The starting design, a 93-residue minibinder, lay with its third and fifth helices against a mostly helical patch of the target, the Bacillales UPF0310 protein BN000_01237.

Target: MNKRYWIGIVSEEHVRLGEKGGFAQLCHGKCAPLKKMKEGDGLIYYSTKTKYPDGYPLQSFTAIGTVKTGDVYRYEMSPEFIPYRIDIEYQPCQNVKYSSIKPMLKFPKEYDNIGLVFRRGQFEIKQEDFITIATAMGVTFHGMGIQI

Starting design: MTLKEIHKKVMKRFLKVYNETGSLRKAIKDAVKFTKEQVKDPLEKKLVERYLKKAFGNDEAIDSVKSPEEFLQTLRDMFDLVSKLAAFTRANQ

Here is the predicted structure of the unmutated complex.
């Protein structure tokens, strides 16, 4: 089975909550983005801002992990907000600015306007780009089950 | 010579040319050429040349640099990234 690799677009504040709780929540809590991801898939978070909507620009990759079981479940945050979540095995990492590694990435040249892509909330990348970003973030691949 | 040592040499060379010419464009072009000359390890050279081609491969890209400080930061970012990627590649060979 071929693993897939995903970028999720989430403010840094929300990324840290997910890291602490061992989950991912994408696209304002929608189910469909999470259902695309399967056990063992890679996930990297990209954060345009430190907070939503009133934070500071960050433009950085902020977390990385792998999808645990791939089970998508609902979580009641309040009676009015019951978003979908998926459990992630996060790896210790360092934030890395997009501008610092962009020259070594393939996906930016695949789009006419990369800024619009980062507004999608989620998109797929190739393993080559995932490895480049993970390496820049200081992650060991042994813990993610990736073989070269 | 280590990438760390080369990085220091390139920073010094860049600032010297910038101070002598008053030209950011000339200083960047010289520093890019000097960097390629200094890096001898085949793997590191491949990675450096790939990065420099994407970041500074034409006059438009070079002219987009707003200050000497921006160039020095990009240079730091490149050497840090190349060090990590080279280490990764060696560990998987």
């Amino acid at each position: 089975m071929n693993k897939r690799y995903w970028i999720g677009i989430v403010s840094e504040e929300h990324v840290r909550l997910g890291e602490k709780g061992g989950f991912a929540q994408l696209c304002h809590g929608k189910c469909a983005p999470l259902k695309k991801m399967k056990e063992g898939d890679g996930l990297i978070y990209y954060s345009t801002k430190t907070k939503y909507p009133d934070g500071y620009p960050l433009q950085s990759f902020t977390a990385i992990g792998t999808v645990k079981t791939g089970d998508v479940y609902r979580y009641e945050m309040s009676p009015e907000f019951i978003p979908y979540r998926i459990d992630i095995e996060y790896q210790p990492c360092q934030n890395v600015k997009y501008s610092s590694i962009k020259p070594m990435l393939k996906f930016p040249k695949e789009y006419d306007n990369i800024g619009l892509v980062f507004r999608r909330g989620q998109f797929e990348i190739k393993q080559e780009d995932f490895i480049t970003i993970a390496t820049a973030m200081g992650v060991t691949f042994h813990g993610m089950g990736i073989q070269i | 010579m280590t990438l760390k040592e080369i990085h220091k040499k390139v920073m010094k060379r860049f600032l010297k040319v910038y101070n002598e010419t008053g030209s950011l464009r000339k200083a960047i072009k010289d520093a890019v050429k000097f960097t390629k000359e200094q890096v001898k390890d085949p793997l590191e050279k491949k990675l450096v040349e790939r990065y420099l081609k994407k970041a500074f491969g034409n006059d438009e890209a070079i002219d987009s640099v707003k200050s000497p400080e921006e160039f020095l930061q990009t240079l730091r970012d490149m050497f840090d990234l190349v060090s990590k990627l080279a280490a990764f590649t060696r560990a998987n060979q």

The binder's helix 3 rested on target Pro103 and Met104, while helix 5 ran from target Ser100 past Thr135 and Ala136 to Phe141 and Ile148. Below, residues numbered up to 93 are the binder's, and all higher numbers are the target's. Structures and effects alike came from computation, not experiment.

## Variant 1

Asp77 to Ser was paired with Phe88 to Glu. Asp77 had hydrogen-bonded to target Ser100, and Phe88 had packed against Ile131, Phe141 and Ile148. With these swapped in, the binder ended up weaker in the prediction. Ser77 touched Ser100 without bonding, while Glu88 met Thr135 and Phe141 and bonded to the latter's backbone. In this pose, that bond and a new Asn92 contact with Phe141 apparently did not repay the losses.

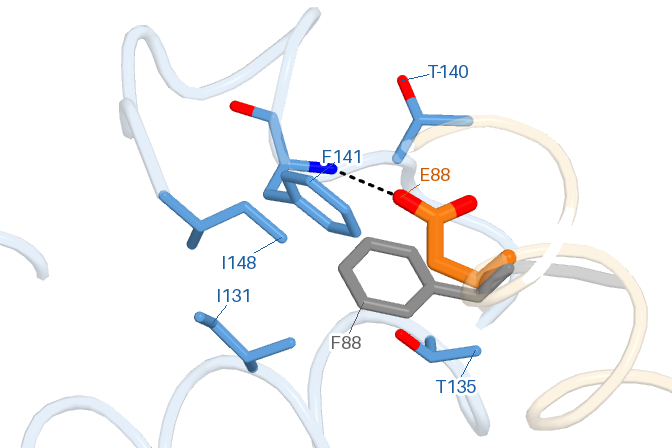
Phe88 to Glu near target Ile131, Phe141 and Ile148, with old side chains gray, new ones orange and target residues blue. The close-ups each come from a single predicted structure, whose polar contacts are dashed; a bond that most other predictions lack is treated as absent in the text.

## Variant 2

The changes were Leu47 to Ala, Leu81 to Ala and Leu85 to Phe. Leu47 had grazed target Met104, Leu81 had covered Ile101, Met104 and Ala136, and Leu85 had touched Met104 and Thr135. Together they sharply decreased predicted affinity. No reliable pose emerged, perhaps because the nonpolar surface around Met104 no longer fitted.

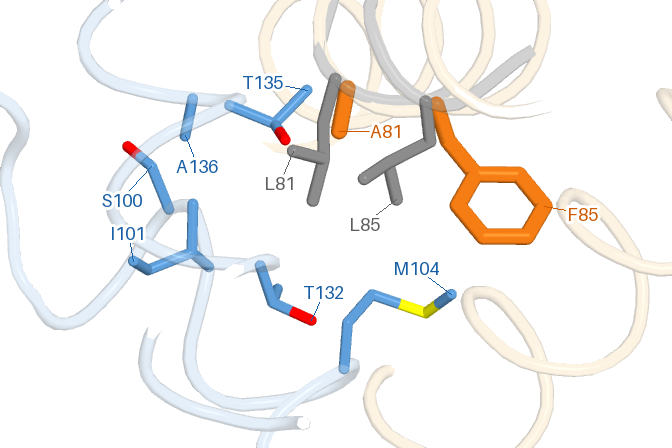
Leu81 to Ala and Leu85 to Phe, overlaid on the earlier pose near target Met104 and Thr135.

## Variant 3

Arg50 to Thr accompanied Asp77 to Gln. Arg50 had packed on target Met104 and bonded to its backbone, near the like-charged Lys106; Asp77 had bonded to Ser100. With this pair, modelled binding weakened. Both replacements kept their packing but lost the hydrogen bonds, which probably outweighed any relief of charge repulsion.

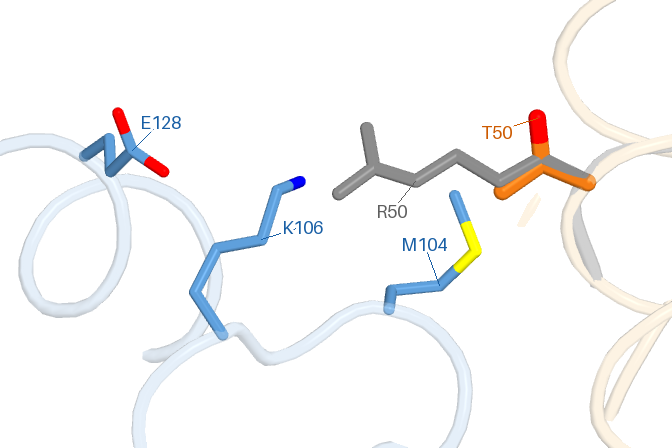
Arg50 to Thr beside target Met104, Lys106 and Glu128.

## Variant 4

Tyr51 to Trp came with Lys54 to Ser. Tyr51 had bonded to the target's Ser100 backbone and packed on Pro103 and Met104; Lys54 had touched Pro103, close to Lys109. Following these changes, the binder was expected to bind much more weakly. Trp51 kept the tyrosine's contacts and Ser54 bonded to the Pro103 backbone, although Asp77 lost its bond to Ser100. These contacts do not explain so large a drop.

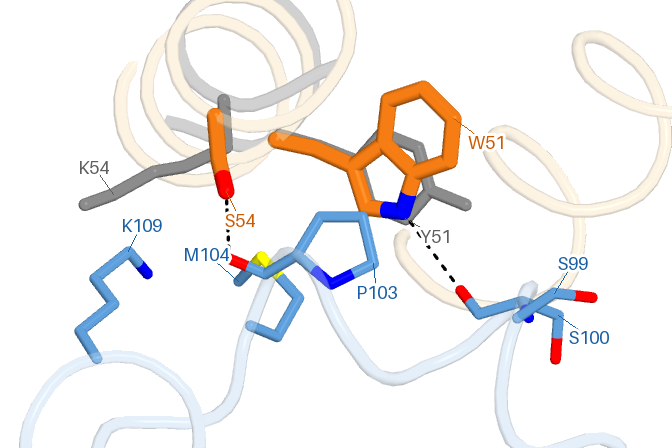
Tyr51 to Trp and Lys54 to Ser near target Ser100, Pro103 and Met104.

## Variant 5

The changes were Tyr51 to Leu, Lys84 to Val and Leu85 to Ser. Tyr51 had engaged target Ser100, Pro103 and Met104, Lys84 had bonded to the Ala136 backbone, and Leu85 had packed on Met104 and Thr135. Swapping in all three left a far weaker predicted binder. It had no dependable pose, plausibly because both helices gave up packing and hydrogen bonds at once.

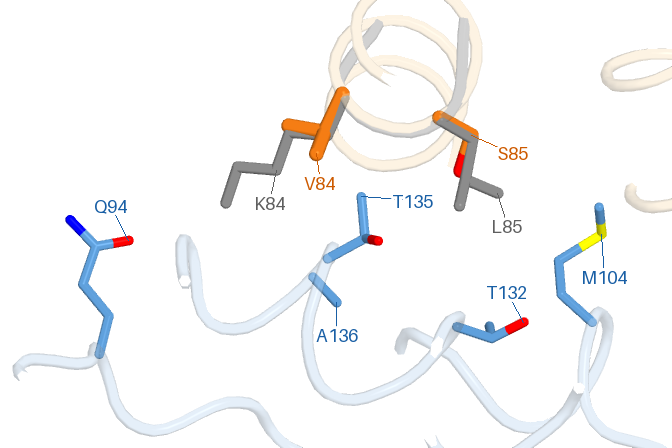
Lys84 to Val and Leu85 to Ser, overlaid on the earlier pose near target Thr135 and Ala136.

## Variant 6

Leu47 to Ala, Arg50 to Thr and Tyr51 to Arg altered helix 3. All three original residues had touched target Met104, Leu47 only lightly. The combination greatly decreased computed affinity, and the binder could not be placed with confidence. Replacing an aromatic ring with a charge beside a methionine may have contributed.

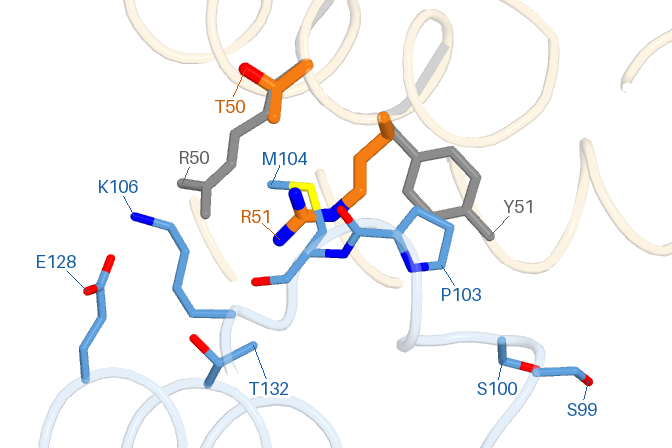
Tyr51 to Arg and Arg50 to Thr, overlaid on the earlier pose near target Pro103 and Met104.

## Variant 7

The changes were Lys54 to Arg, Asp77 to Leu and Thr89 to Ile. Lys54 had touched target Pro103, Asp77 had bonded to Ser100, and Thr89 had made no lasting contact. With these, predicted binding improved, and the variant became the best design so far.

The pose shifted. Arg54 formed a salt bridge with Glu128, bonded to the Met104 backbone, packed on Met104 and Lys106, and bonded through its own backbone to Lys109. Leu77 met Ile101, and Ile89 met Ile148. Tyr51 left Ser100 and Pro103 to bond with Thr132, and Ala55 gained a backbone bond with Pro103. Arginine's long reach and multiple hydrogen-bond donors seemed to suit this site, but the added nonpolar packing may also have helped.

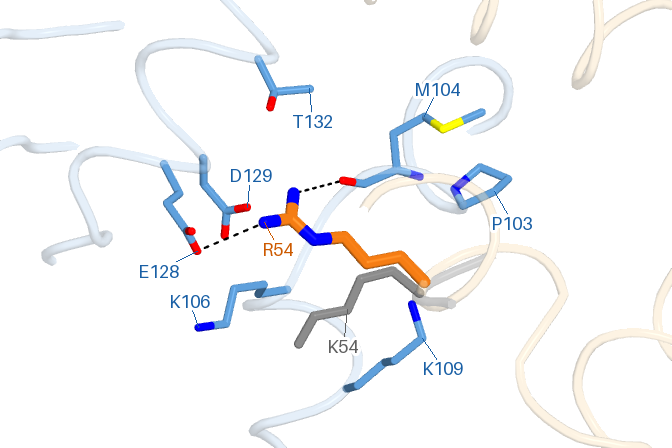
Lys54 to Arg near target Met104 and Glu128, with the old binder overlaid on the new pose.

## Variant 8

Arg54 to Tyr was combined with Thr74 to Tyr. Arg54 had linked target Met104 and Glu128, and Thr74 had touched Pro103. Following these changes, modelled binding was much weaker. Tyr74 reached Met104 as well, and Tyr54 packed along Met104, Leu105 and Lys106 and hydrogen-bonded to Glu128. The extra packing probably could not replace the salt bridge and the bond to the Met104 backbone.

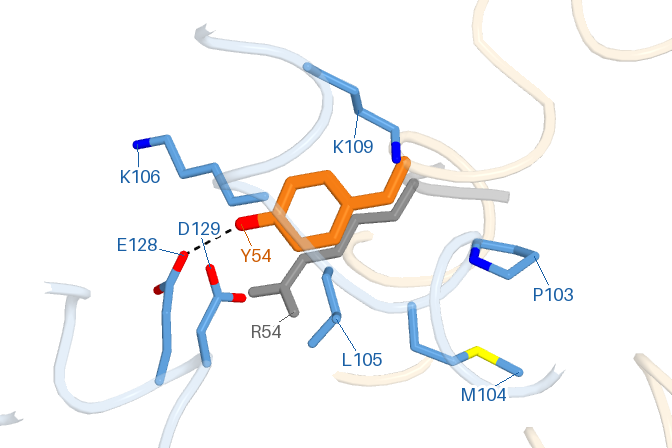
Arg54 to Tyr beside target Met104, Lys106 and Glu128.

## Variant 9

Tyr51 to Asp came with Leu81 to Tyr. Tyr51 had contacted target Met104 and Thr132, and Leu81 had packed on Met104, Thr135 and Ala136. With both swapped in, the binder ended up far weaker in the model, lacking a credible pose. Burying a carboxylate by Met104 or crowding a ring into the leucine's space could each have been costly.

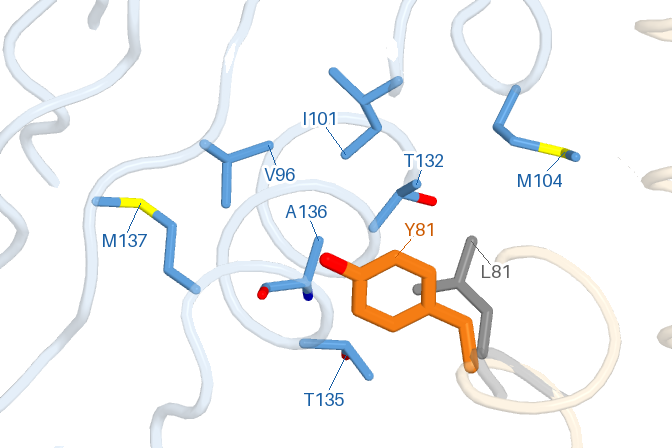
Leu81 to Tyr, overlaid on the earlier pose near target Met104, Thr135 and Ala136.

## Variant 10

The changes were Tyr51 to Ala and Leu77 to Thr. Tyr51 had packed on target Met104 and bonded to Thr132; Leu77 had touched Ile101. The pair strongly decreased predicted affinity. Thr77 bonded to the Ser100 backbone, but Ala51 scarcely reached Met104, and the backbone bonds from Arg54 to Lys109 and Ala55 to Pro103 disappeared. Removing the ring may have loosened helix 3 against the target.

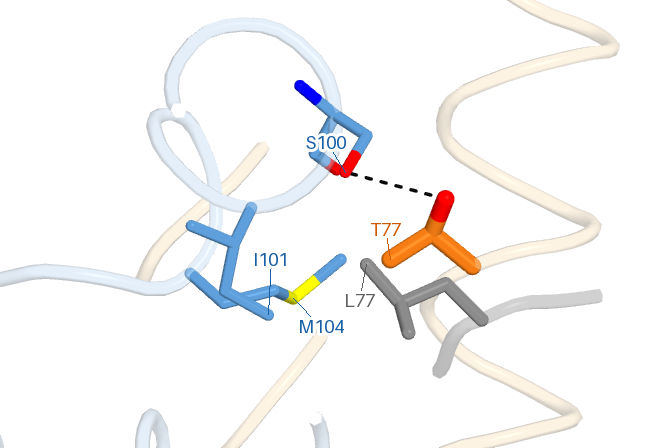
Leu77 to Thr beside target Ser100, Ile101 and Met104.

## Variant 11

Tyr51 to Phe, Arg54 to Ile and Leu81 to Thr were made together. All three original residues had packed on target Met104, with Tyr51 also bonding to Thr132 and Arg54 to Glu128. With these changes, computed binding weakened greatly, and the pose was uncertain. Losing the hydroxyl and the positive charge likely removed polar anchors, while threonine offered less nonpolar surface.

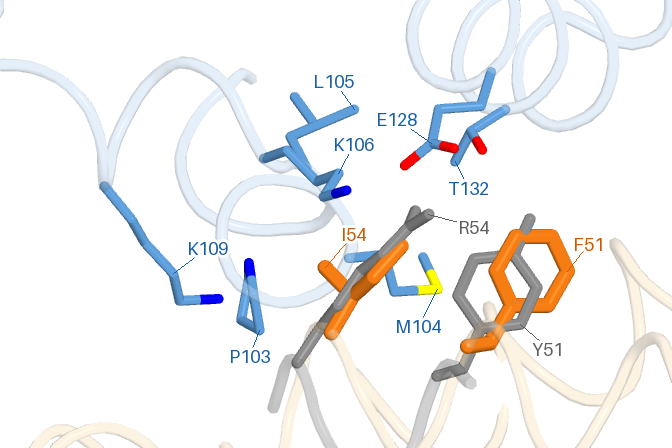
Arg54 to Ile and Tyr51 to Phe near target Met104, Glu128 and Thr132.

## Variant 12

Leu77 to Ser accompanied Leu81 to Ile. Leu77 had touched target Ile101, and Leu81 had covered Met104, Thr135 and Ala136. Following these changes, the binder was predicted to bind more strongly, and both were carried forward. Ser77 bonded to the Ser100 backbone, a bond it had not made in variant 1, before the pose shifted. Ile81 kept the leucine's partners, Arg54 added Leu105, and Ala55 lost its backbone bond. The new hydrogen bond, a snugger fit by isoleucine, or both could account for the gain.

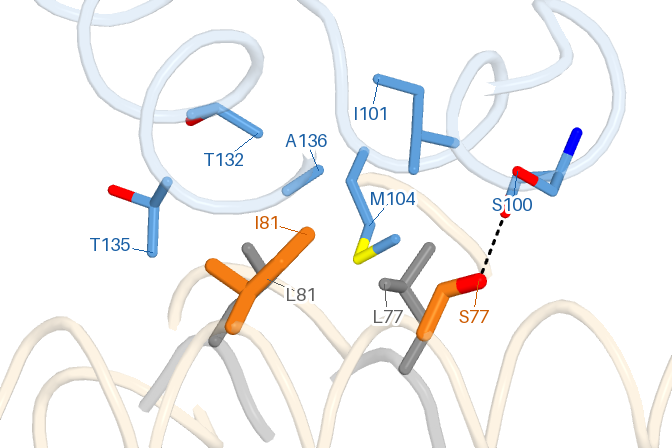
Leu81 to Ile and Leu77 to Ser near target Ser100, Met104 and Ala136.

## Variant 13

Ile81 to Leu was paired with Leu85 to Pro. Ile81 had packed on target Met104, Thr135 and Ala136, and Leu85 on Ile131. Swapping these in gave a much weaker predicted binder. Leu81 kept the same partners, but Pro85 made no steady contact and Phe88 lost Phe141. Proline cannot donate a backbone hydrogen bond and may have distorted helix 5.

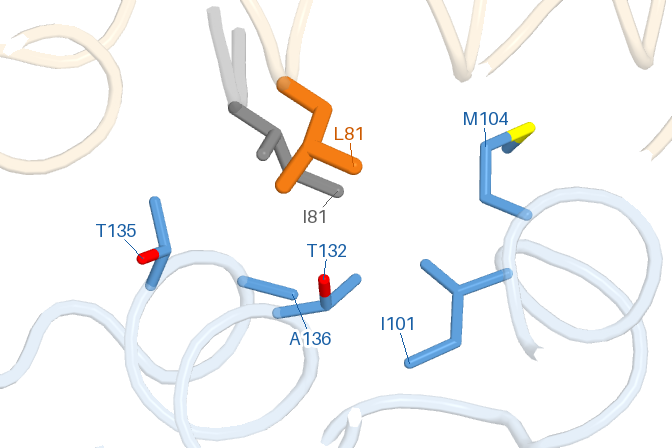
Ile81 to Leu beside target Met104, Thr135 and Ala136.

## Variant 14

The changes were Arg54 to Gln, Ala55 to Met and Thr74 to Met. Arg54 had bonded to target Glu128 and the Met104 backbone, while the other two had touched Pro103. Together they decreased modelled affinity. Both methionines stayed on Pro103, and Met55 also reached Met104, but Gln54 lost both of those bonds. As in variant 8, a neutral residue here seemed a poor substitute for arginine.

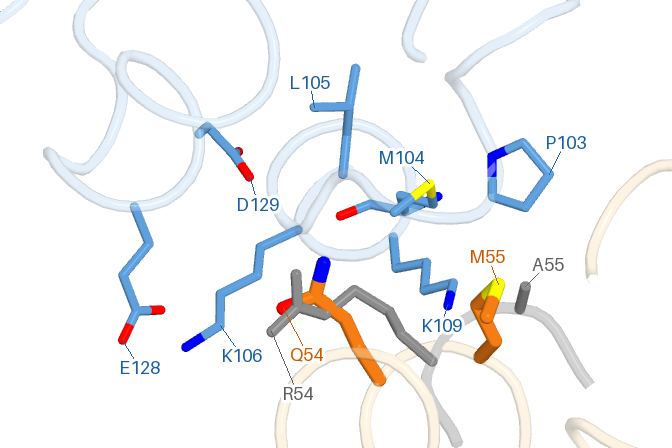
Arg54 to Gln and Ala55 to Met near target Pro103, Met104 and Glu128.

## Variant 15

Tyr51 to Gln came with Lys84 to Leu. Tyr51 had engaged target Met104 and Thr132, and Lys84 had rested on Thr135. With this pair, predicted binding weakened sharply, and no trustworthy pose remained. Glutamine can hydrogen-bond but may have lacked the ring's packing surface; the part played by Leu84 was unresolved.

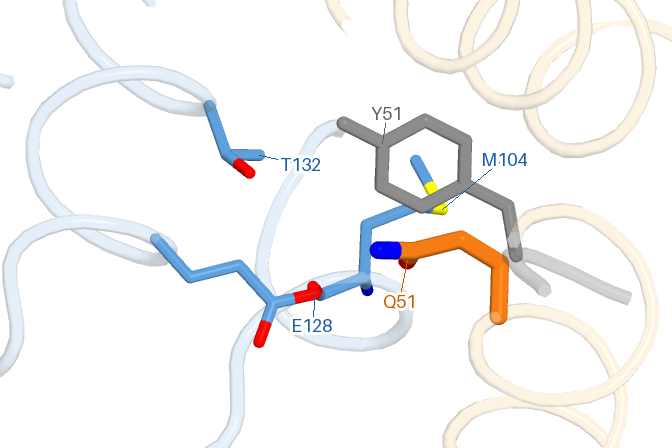
Tyr51 to Gln near target Met104, Glu128 and Thr132.

## Variant 16

Leu85 to Met was combined with Phe88 to Lys. Leu85 had touched target Ile131, and Phe88 had packed on Thr140 and Phe141. Following these changes, the binder was expected to bind far more weakly and had no well-defined pose. Two flexible side chains, one positively charged, may have fitted this end of the site poorly.

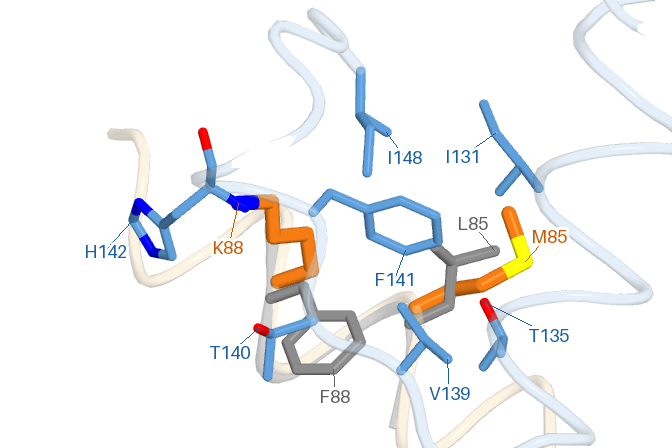
Phe88 to Lys and Leu85 to Met, overlaid on the earlier pose near target Ile131 and Phe141.

## Variant 17

Ala61 to Leu, in helix 4, accompanied Phe88 to Glu. Ala61 had made no lasting contact, and Phe88 had lain against target Thr140 and Phe141. With both swapped in, the binder ended up stronger in the prediction, and both were kept. Leu61 packed on Lys109. Glu88 retained the ring's partners and bonded to the backbones of Phe141 and His142, while Leu85 and Ile89 gained Phe141 and Ala55 regained its bond with Pro103. Phe88 to Glu had also featured in variant 1, where modelled binding fell, so its value may depend on the pose and the accompanying changes.

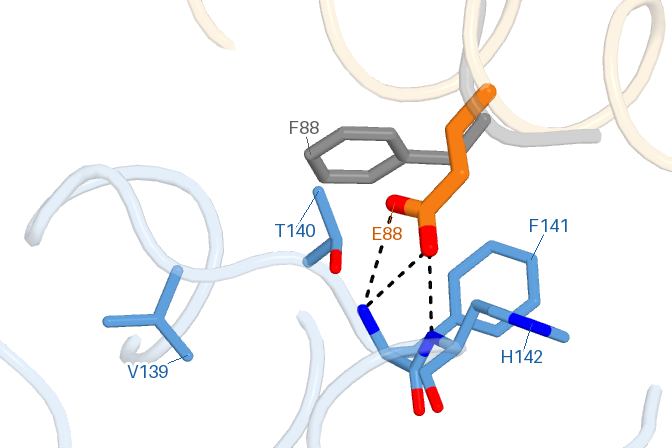
Phe88 to Glu beside target Thr140, Phe141 and His142.

## The final design and the target's preferences

Variant 17 was the best overall, with a confidently modelled interface and far stronger predicted binding than the start. It carried Lys54 to Arg, Ala61 to Leu, Asp77 to Ser, Leu81 to Ile, Phe88 to Glu and Thr89 to Ile.

Final design: MTLKEIHKKVMKRFLKVYNETGSLRKAIKDAVKFTKEQVKDPLEKKLVERYLKRAFGNDELIDSVKSPEEFLQTLRSMFDIVSKLAAEIRANQ

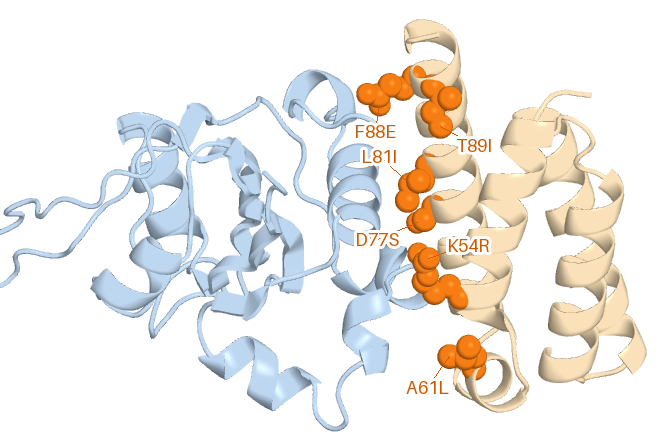
The final complex, with the target pale blue, the binder pale orange and side chains differing from the start as orange spheres.

Because changes always came in groups, preferences at single positions remain inferences. The predictions favored enclosing target Met104 with binder Tyr51, Arg54, Met78 and Ile81, and placing polar anchors around that core. Position 51 favored tyrosine, which also bonded to Thr132, and position 54 favored arginine, which joined Arg50 in pairing with Glu128. Medium-sized aliphatic side chains suited positions 81, 85 and 89, along target Thr135, Ala136, Phe141 and Ile148, and leucine at 61 reached Lys109. In the final pose, a small hydroxyl at 77 and a carboxylate at 88 bonded to the target's backbone.

The predictions disfavored every variant that replaced Tyr51, Arg54 or Leu85. They also weighed against designs with small or aromatic residues at 81, lysine at 88, or proline within helix 5.